The target was a Cro/C1-type helix-turn-helix domain protein from an unclassified member of the Caudoviricetes, and the sequence used may be a single domain of it. The site, made up of helical surface and adjoining loops, was engaged by a 122-residue nanobody.

Target sequence: MKSNKMNIPVSINVCCAKHGKSKKEFAEFLGIKSQTLSNWLGGRTKPNIFQLEMMAAFFEMTIDEFIKIGA

Starting nanobody sequence: QVQLQESGGGSVQAGGSLKLSCAASGRTISEFILGWFRQAPGQDREFVATIRPDGKTYYADSVKGRFTISRDNAKNTGYLQMNSLKPEDTAVYYCAAMEQDDDEDGYGESYWGQGTQVTVSS

Predicted starting complex, target first:
Amino acid sequence: MKSNKMNIPVSINVCCAKHGKSKKEFAEFLGIKSQTLSNWLGGRTKPNIFQLEMMAAFFEMTIDEFIKIGA
Amino acid sequence: QVQLQESGGGSVQAGGSLKLSCAASGRTISEFILGWFRQAPGQDREFVATIRPDGKTYYADSVKGRFTISRDNAKNTGYLQMNSLKPEDTAVYYCAAMEQDDDEDGYGESYWGQGTQVTVSS
């Protein structure tokens, strides 16, 4: 069974909770507006690879580790 | 279409300095977020530094205090000044750029350079 399907909204929510980070702190680090984050979490838009690298950096993990959290 | 070309890589002894450049062409990148990432052999790519259009910067803990990201919008070029280099800094360094927020879609396309090798000998 393939288990490498990404779910970026889940990765964001889980990592923010695990690391005690607010969505505001997360958005400020990435340099995005709250609307952008809301759109990602709601599945309306998707982050690009640059943004995924920044997310992983914020949580001090690799992009592969970050993606797997929501898988 | 934005094309990014890194330069300034090379070999230095530990404790030395290098300055990397990231020249952009195709479009002006003054309103883009610029970033530097690096990848050592056998490792995942890791974040190094980023600079936003308003000048705010962020650094990985491993380079904080030693590396400085900057940009020259008149030359359409970003820079990474690397001081007090360590063998652990040996990697291919990639420049990346992304348009800051679009109010309707909330993201822009990202662009990546081909990479420049930095080798630090003990």

Residues were numbered sequentially along each chain, without an antibody numbering scheme. All structures and effects on binding were computed, and none was measured. Each mutant was built on, and compared with, the best design up to that point, called the working design.

In the starting model, the nanobody's framework residues F37, F47 and W112 lay against the target helix bearing I49, F50, E53, M54 and A57, and framework R45 formed a salt bridge with target E53. CDR2 reached target E28 to G31, while CDR3 ran past target T36 and the loop from T45 to N48.

T50V, in CDR2, was predicted to impair binding. The threonine had rested against target M54, whereas the valine mutant could not be placed on the target with confidence. Valine is nearly the same size but lacks the hydroxyl, which may therefore have helped organize this part of the nanobody.

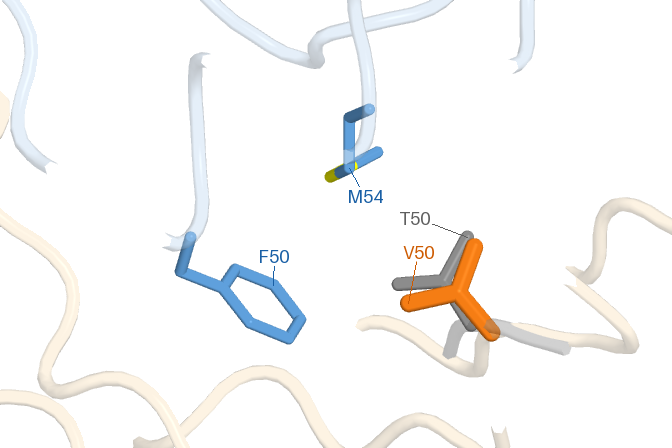
T50V beside target F50 and M54, with the old side chain in gray, the new one in orange and target residues in blue. These views use one predicted model apiece and draw its polar contacts as dashes; the discussion ignores those that don't recur across predictions.

With G35M, in CDR1, the modelled interface deteriorated. The glycine had only grazed target F50, and with methionine no reliable binding mode emerged. The absence of a side chain here probably left room for the target's aromatic ring.

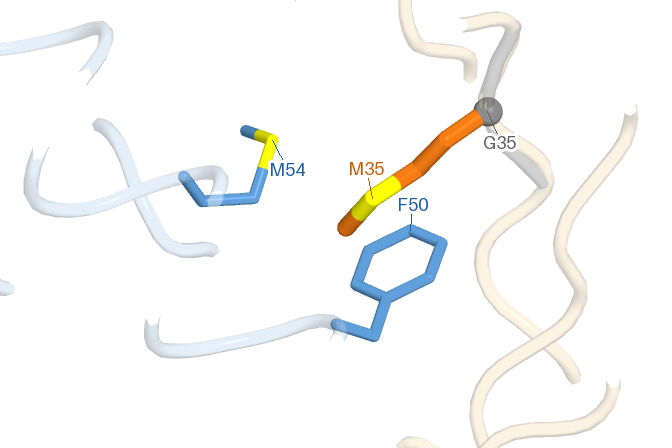
G35M laid onto the earlier design's pose, with target F50 and M54.

A96G, at the base of CDR3, left predicted binding essentially unchanged. The alanine methyl had packed against target F50, which glycine scarcely reached. That small contact appeared dispensable but its removal brought no gain, and the starting sequence remained the working design.

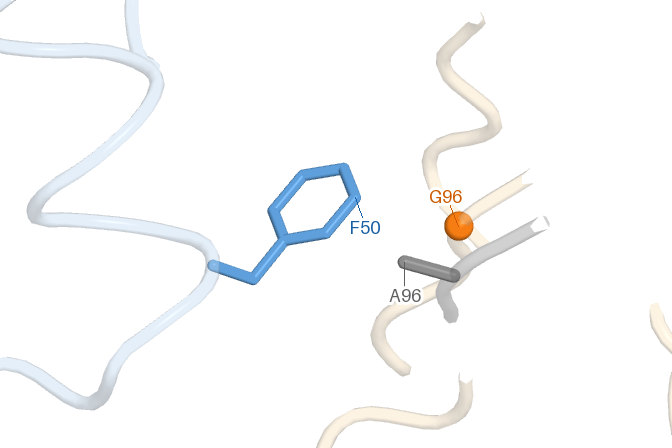
A96G next to target F50.

G108L, in CDR3, made the modelled interaction much stronger. Position 108 donated or accepted a backbone hydrogen bond with target N48 both before and after. The new contacts arose elsewhere, as nanobody Y107 settled against target P47 and N48, and nanobody T50 met target F50. Replacing a flexible glycine may have steadied the loop in a shape suited to the site. This mutant became the working design.

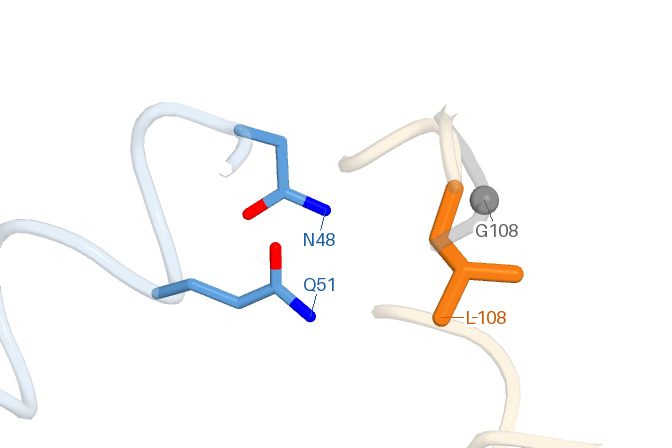
G108L with target N48 and Q51.

The CDR3 change M98L underperformed in silico. Leucine touched target F50 and Q51 as methionine had, but nanobody Y107 lost its hold on target P47 and N48. A branched side chain may have fitted less easily than the slender, flexible methionine and displaced the rest of the loop.

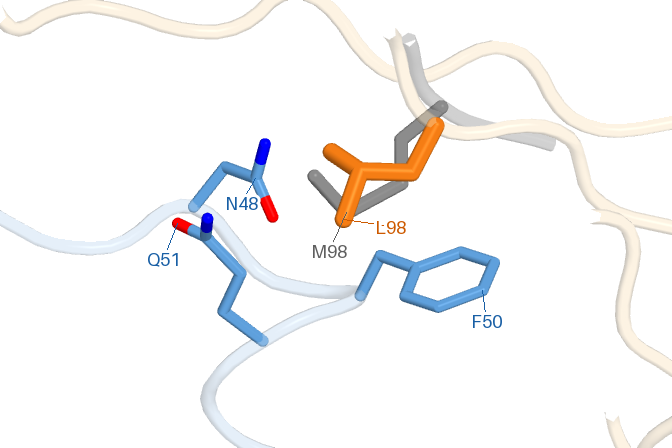
M98L among target N48, F50 and Q51.

E109K, also in CDR3, was predicted to diminish binding sharply. Neither side chain did more than brush target N48, yet the contacts that had come with G108L, at nanobody T50 and Y107, disappeared. Direct contacts did not account for the loss. The charge reversal may have altered the loop's shape or been unfavorable near target lysines such as K46.

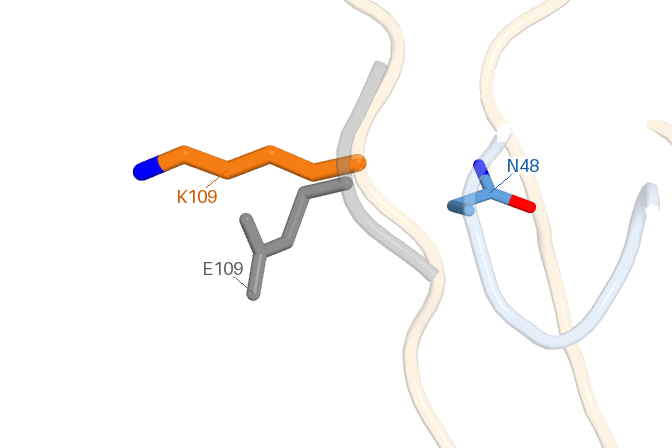
E109K near target N48.

When M98H was introduced into CDR3, the modelled interaction became far weaker. Methionine had lain against target F50 and Q51, but the histidine mutant yielded no dependable complex. A rigid, polar ring was presumably a poor substitute for a pliable nonpolar chain beside the phenylalanine.

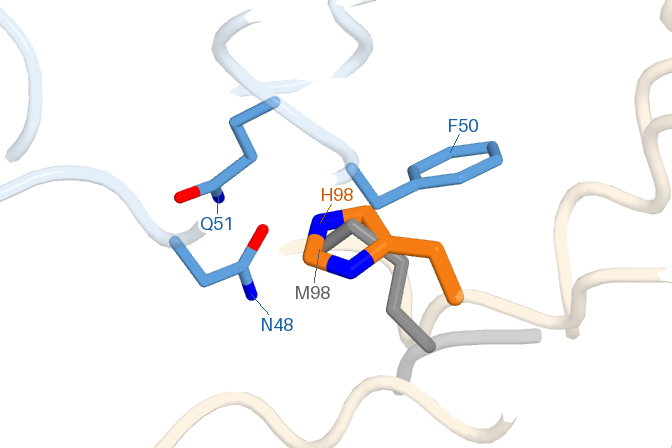
M98H with target N48, F50 and Q51.

S110D, near the end of CDR3, was predicted to improve binding. Serine had simply leaned on target N48. Aspartate kept that contact, added one with target F50 and hydrogen-bonded to the backbone of target I49 and F50. These residues begin a helix, where exposed backbone NH groups are natural partners for a carboxylate. This likely outweighed the lost contacts of nanobody T50 with target F50 and nanobody Y107 with target P47. The working design now carried G108L and S110D.

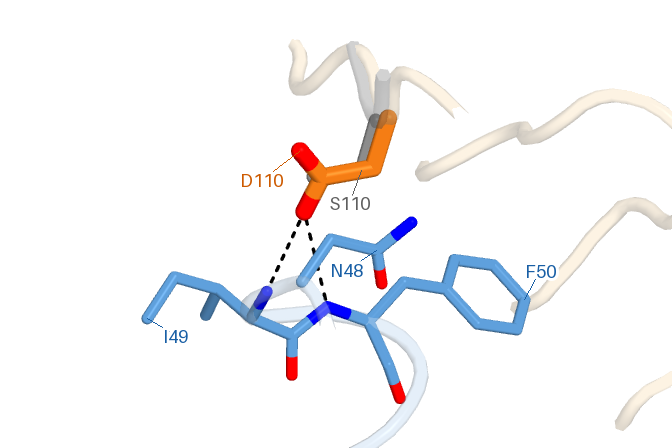
S110D beside target N48, I49 and F50.

The modelled interface deteriorated severely with A96I, at the CDR3 base. Alanine had sat against target F50, and with isoleucine the placement of the nanobody became uncertain. Since glycine had been tolerated, the position seemed to have an upper limit on size, with a bulky, branched side chain crowding the target ring.

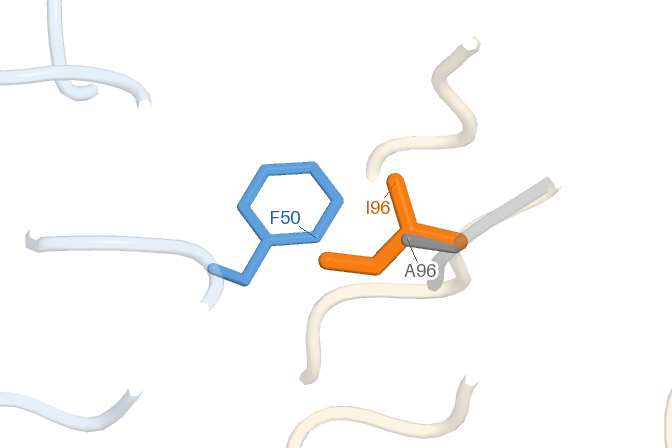
A96I laid onto the earlier design's pose, with target F50.

K56Y, in CDR2, underperformed by a wide margin in silico. In the working design the lysine formed a salt bridge with target E28, whereas tyrosine found no lasting partner. Nanobody T50 regained target F50 and nanobody D105 hydrogen-bonded to target N39, but these gains did not compensate. The result suggested that positive charge suited this acidic edge of the site.

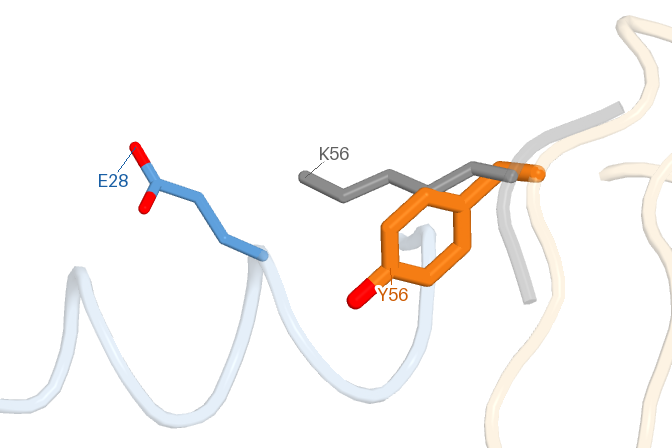
K56Y near target E28.

The CDR1 change I33W weakened the modelled interaction. Isoleucine had contacted target F50, and tryptophan extended this to target L30 and M54. However, nanobody R52 lost its hydrogen bond to the backbone of target F29. The large ring may have won extra nonpolar contact at the cost of disturbing the adjacent CDR2.

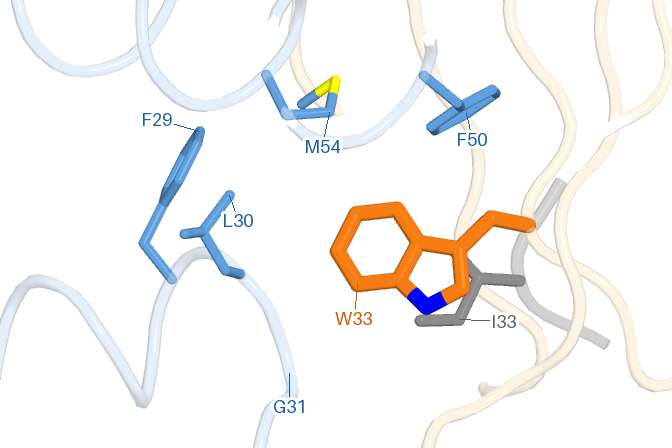
I33W with target F29, L30, G31, F50 and M54.

R52T, in CDR2, was predicted to impair binding. Arginine had hydrogen-bonded to the backbone of target E28 and F29, near the end of a helix where carbonyl groups are available to donors. Threonine made no persistent contact, probably because it was too short to reach them. The contact between nanobody T50 and target F50 returned without rescuing the mutant.

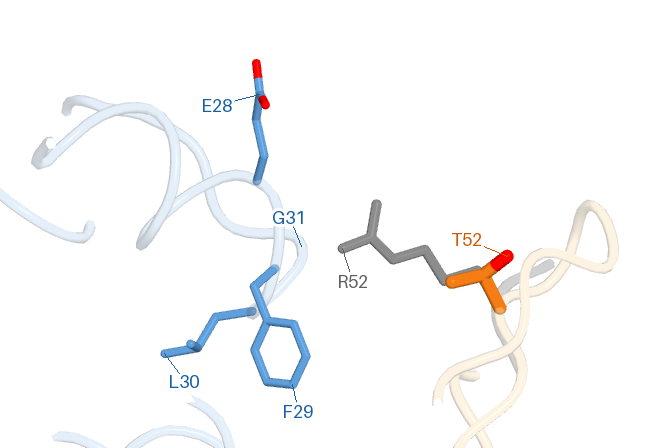
R52T with target E28, F29, L30 and G31.

A mutant combining D102A and L108H, both in CDR3, performed about as well as the working design in silico and was not adopted. D102 had only skimmed target K33, and alanine made no stable contact. Histidine at 108 preserved the backbone hydrogen bond to target N48. Although the changes were not separated, the result was consistent with position 108 acting through its backbone and not strictly requiring leucine.

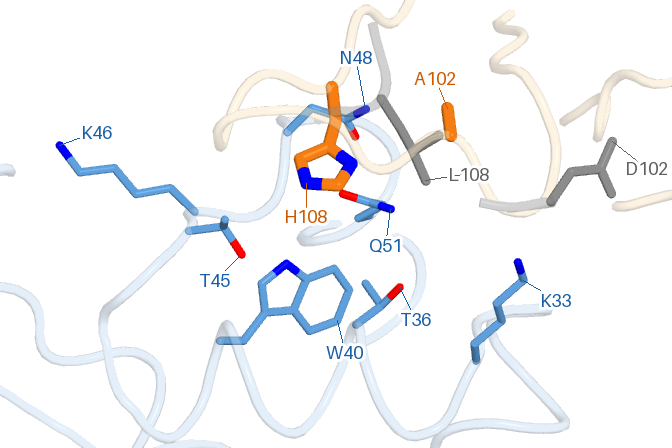
L108H and D102A, with target residues including K33, T36, N48 and Q51.

D103N, in CDR3, had no appreciable effect on predicted binding. The aspartate had been at the fringe of target K33 and T36, and asparagine came to rest against K33. Neither the negative charge nor the closer contact appeared to matter much, and D103 was retained.

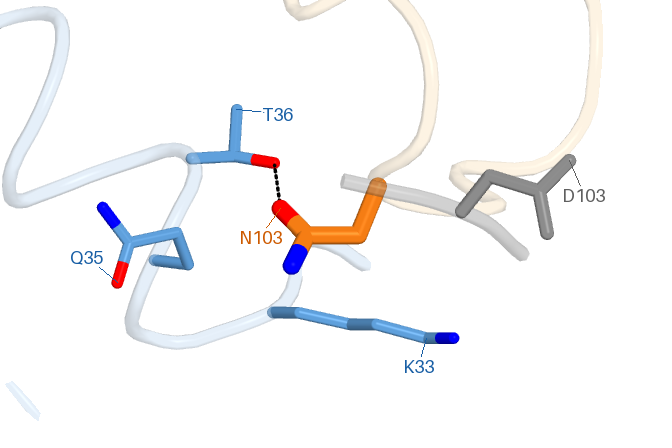
D103N near target K33, Q35 and T36.

Together, R52K and Y58M, in the CDR2 region, were predicted to diminish binding. Lysine only glanced off target E28 and G31, without arginine's hydrogen bonds to the backbone of target E28 and F29. Methionine at 58 still met target F29, as tyrosine had, and nanobody T50 touched target F50 again. The missing hydrogen bonds offered a plausible cause, though the loss of the aromatic ring could also have contributed.

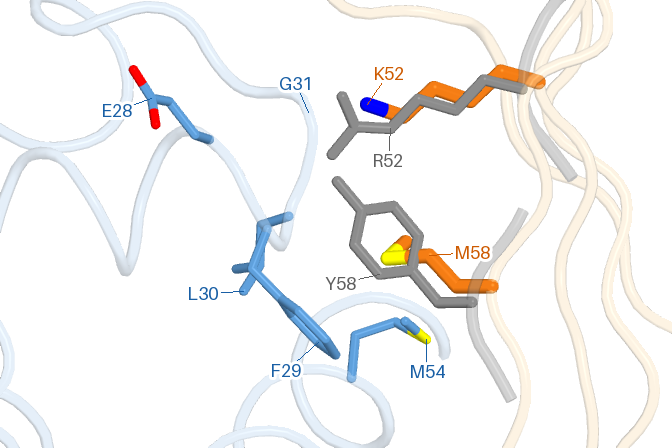
R52K and Y58M, with target E28, F29, L30, G31 and M54.

With G106H, in CDR3, the modelled interface neither improved nor deteriorated noticeably. Glycine had been in marginal contact with target T45, histidine had no consistent partner, and neighboring nanobody D105 gained a hydrogen bond to target N39. This stretch of the loop seemed able to rearrange at little cost. The change was not kept.

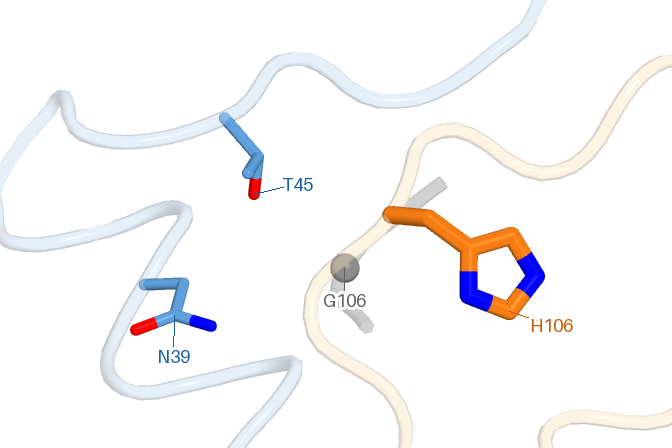
G106H near target N39 and T45.

The CDR3 pair D101F and L108H underperformed in silico. D101 had nestled against target I32 and K33 and hydrogen-bonded to the K33 backbone and to target T36, all of which phenylalanine gave up. Histidine at 108 retained the backbone bond to target N48 and added a hydrogen bond to target Q51. Because L108H had been tolerated alongside D102A, the loss of the aspartate's polar contacts was the likelier cause, although D101F was not tested alone.

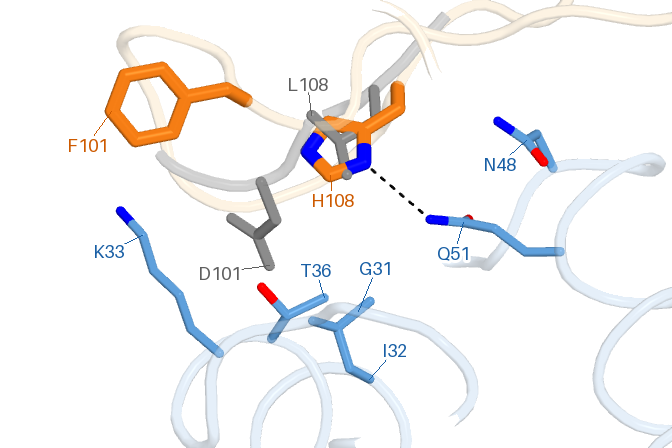
D101F and L108H, with target G31, I32, K33, T36, N48 and Q51.

R52Q in CDR2, combined with D105K in CDR3, was predicted to boost binding. Glutamine kept the hydrogen bonds to the backbone of target E28 and F29, indicating that a neutral amide could serve where arginine had. Position 105 had no sustained target contact with either side chain. Elsewhere, nanobody I33 gained target G31, nanobody F37 gained target M54 and nanobody F47 gained target F29, while nanobody D44 lost its hydrogen bond to target T62. The nanobody may have seated more snugly, but the gain could not be assigned to either change alone. Both entered the working design.

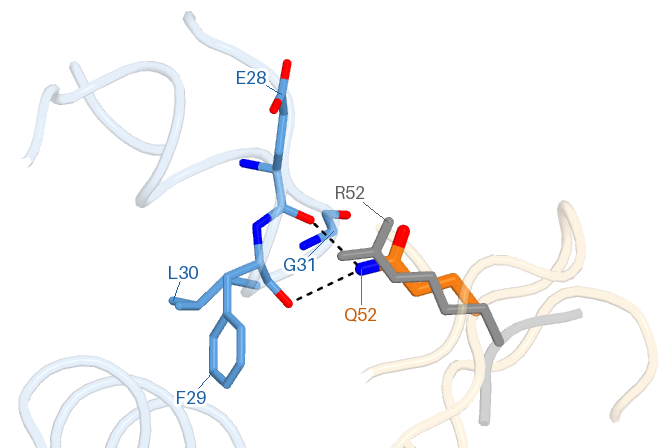
R52Q with target E28, F29, L30 and G31.

On this background, the CDR3 change M98L made the modelled interaction much weaker. Methionine had spanned target N48, F50 and Q51, whereas leucine reached only F50 and Q51. Nanobody F37 also parted from target M54, and nanobody W112 from target E53. As before, the effect spread beyond the changed residue, suggesting that branching here disturbed how the nanobody sat on the target.

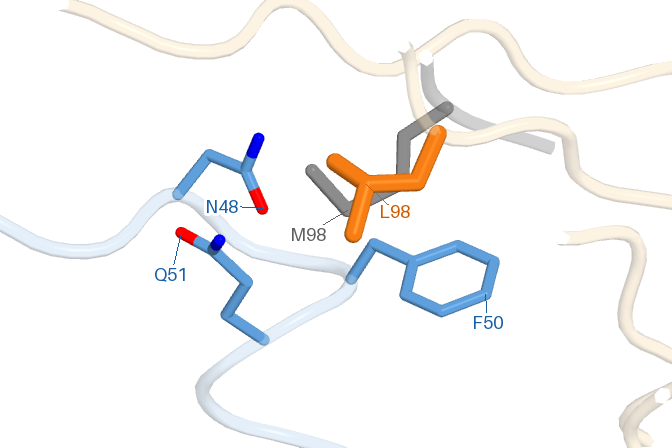
M98L beside target N48, F50 and Q51.

The best design overall carried R52Q, D105K, G108L and S110D. It far outperformed the starting nanobody in silico, and its interface was predicted with confidence.

Final nanobody sequence: QVQLQESGGGSVQAGGSLKLSCAASGRTISEFILGWFRQAPGQDREFVATIQPDGKTYYADSVKGRFTISRDNAKNTGYLQMNSLKPEDTAVYYCAAMEQDDDEKGYLEDYWGQGTQVTVSS

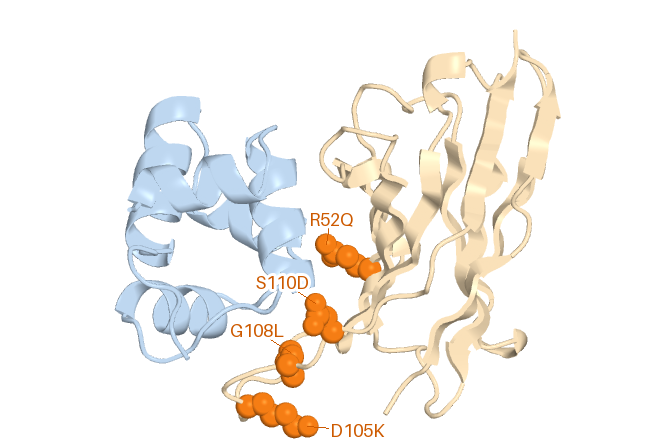
The whole final complex, with the target in pale blue, the nanobody in pale orange and the side chains that differ from the start as orange spheres.

Taken together, the predictions favored a close but uncrowded fit around target F50 and M54. In the final model, nanobody I33, A96, M98 and W112 surrounded target F50, while nanobody F37, F47 and T50 covered target M54. Small residues were preferred at nanobody positions 35 and 96, methionine over leucine or histidine at 98, threonine over valine at 50, and isoleucine over tryptophan at 33. The framework contacts, including the salt bridge from nanobody R45 to target E53, persisted but were not probed by mutation.

Around this core, the predictions favored polar groups matched to the target's backbone. These were an aspartate at nanobody position 110 for the helix start at target I49 and F50, a donor at 52 able to reach target E28 and F29 (glutamine or arginine), and probably an aspartate at 101 for target K33 and T36. They also favored leucine over glycine at 108, where histidine seemed tolerated, along with retention of K56 near target E28 and of E109. Nanobody positions 102, 103 and 106 appeared permissive for the substitutions tried. The changes to avoid, according to the models, were added bulk or branching beside target F50, charge reversal at nanobody position 109, and replacements that gave up a hydrogen bond to the target backbone or the salt bridge to target E28.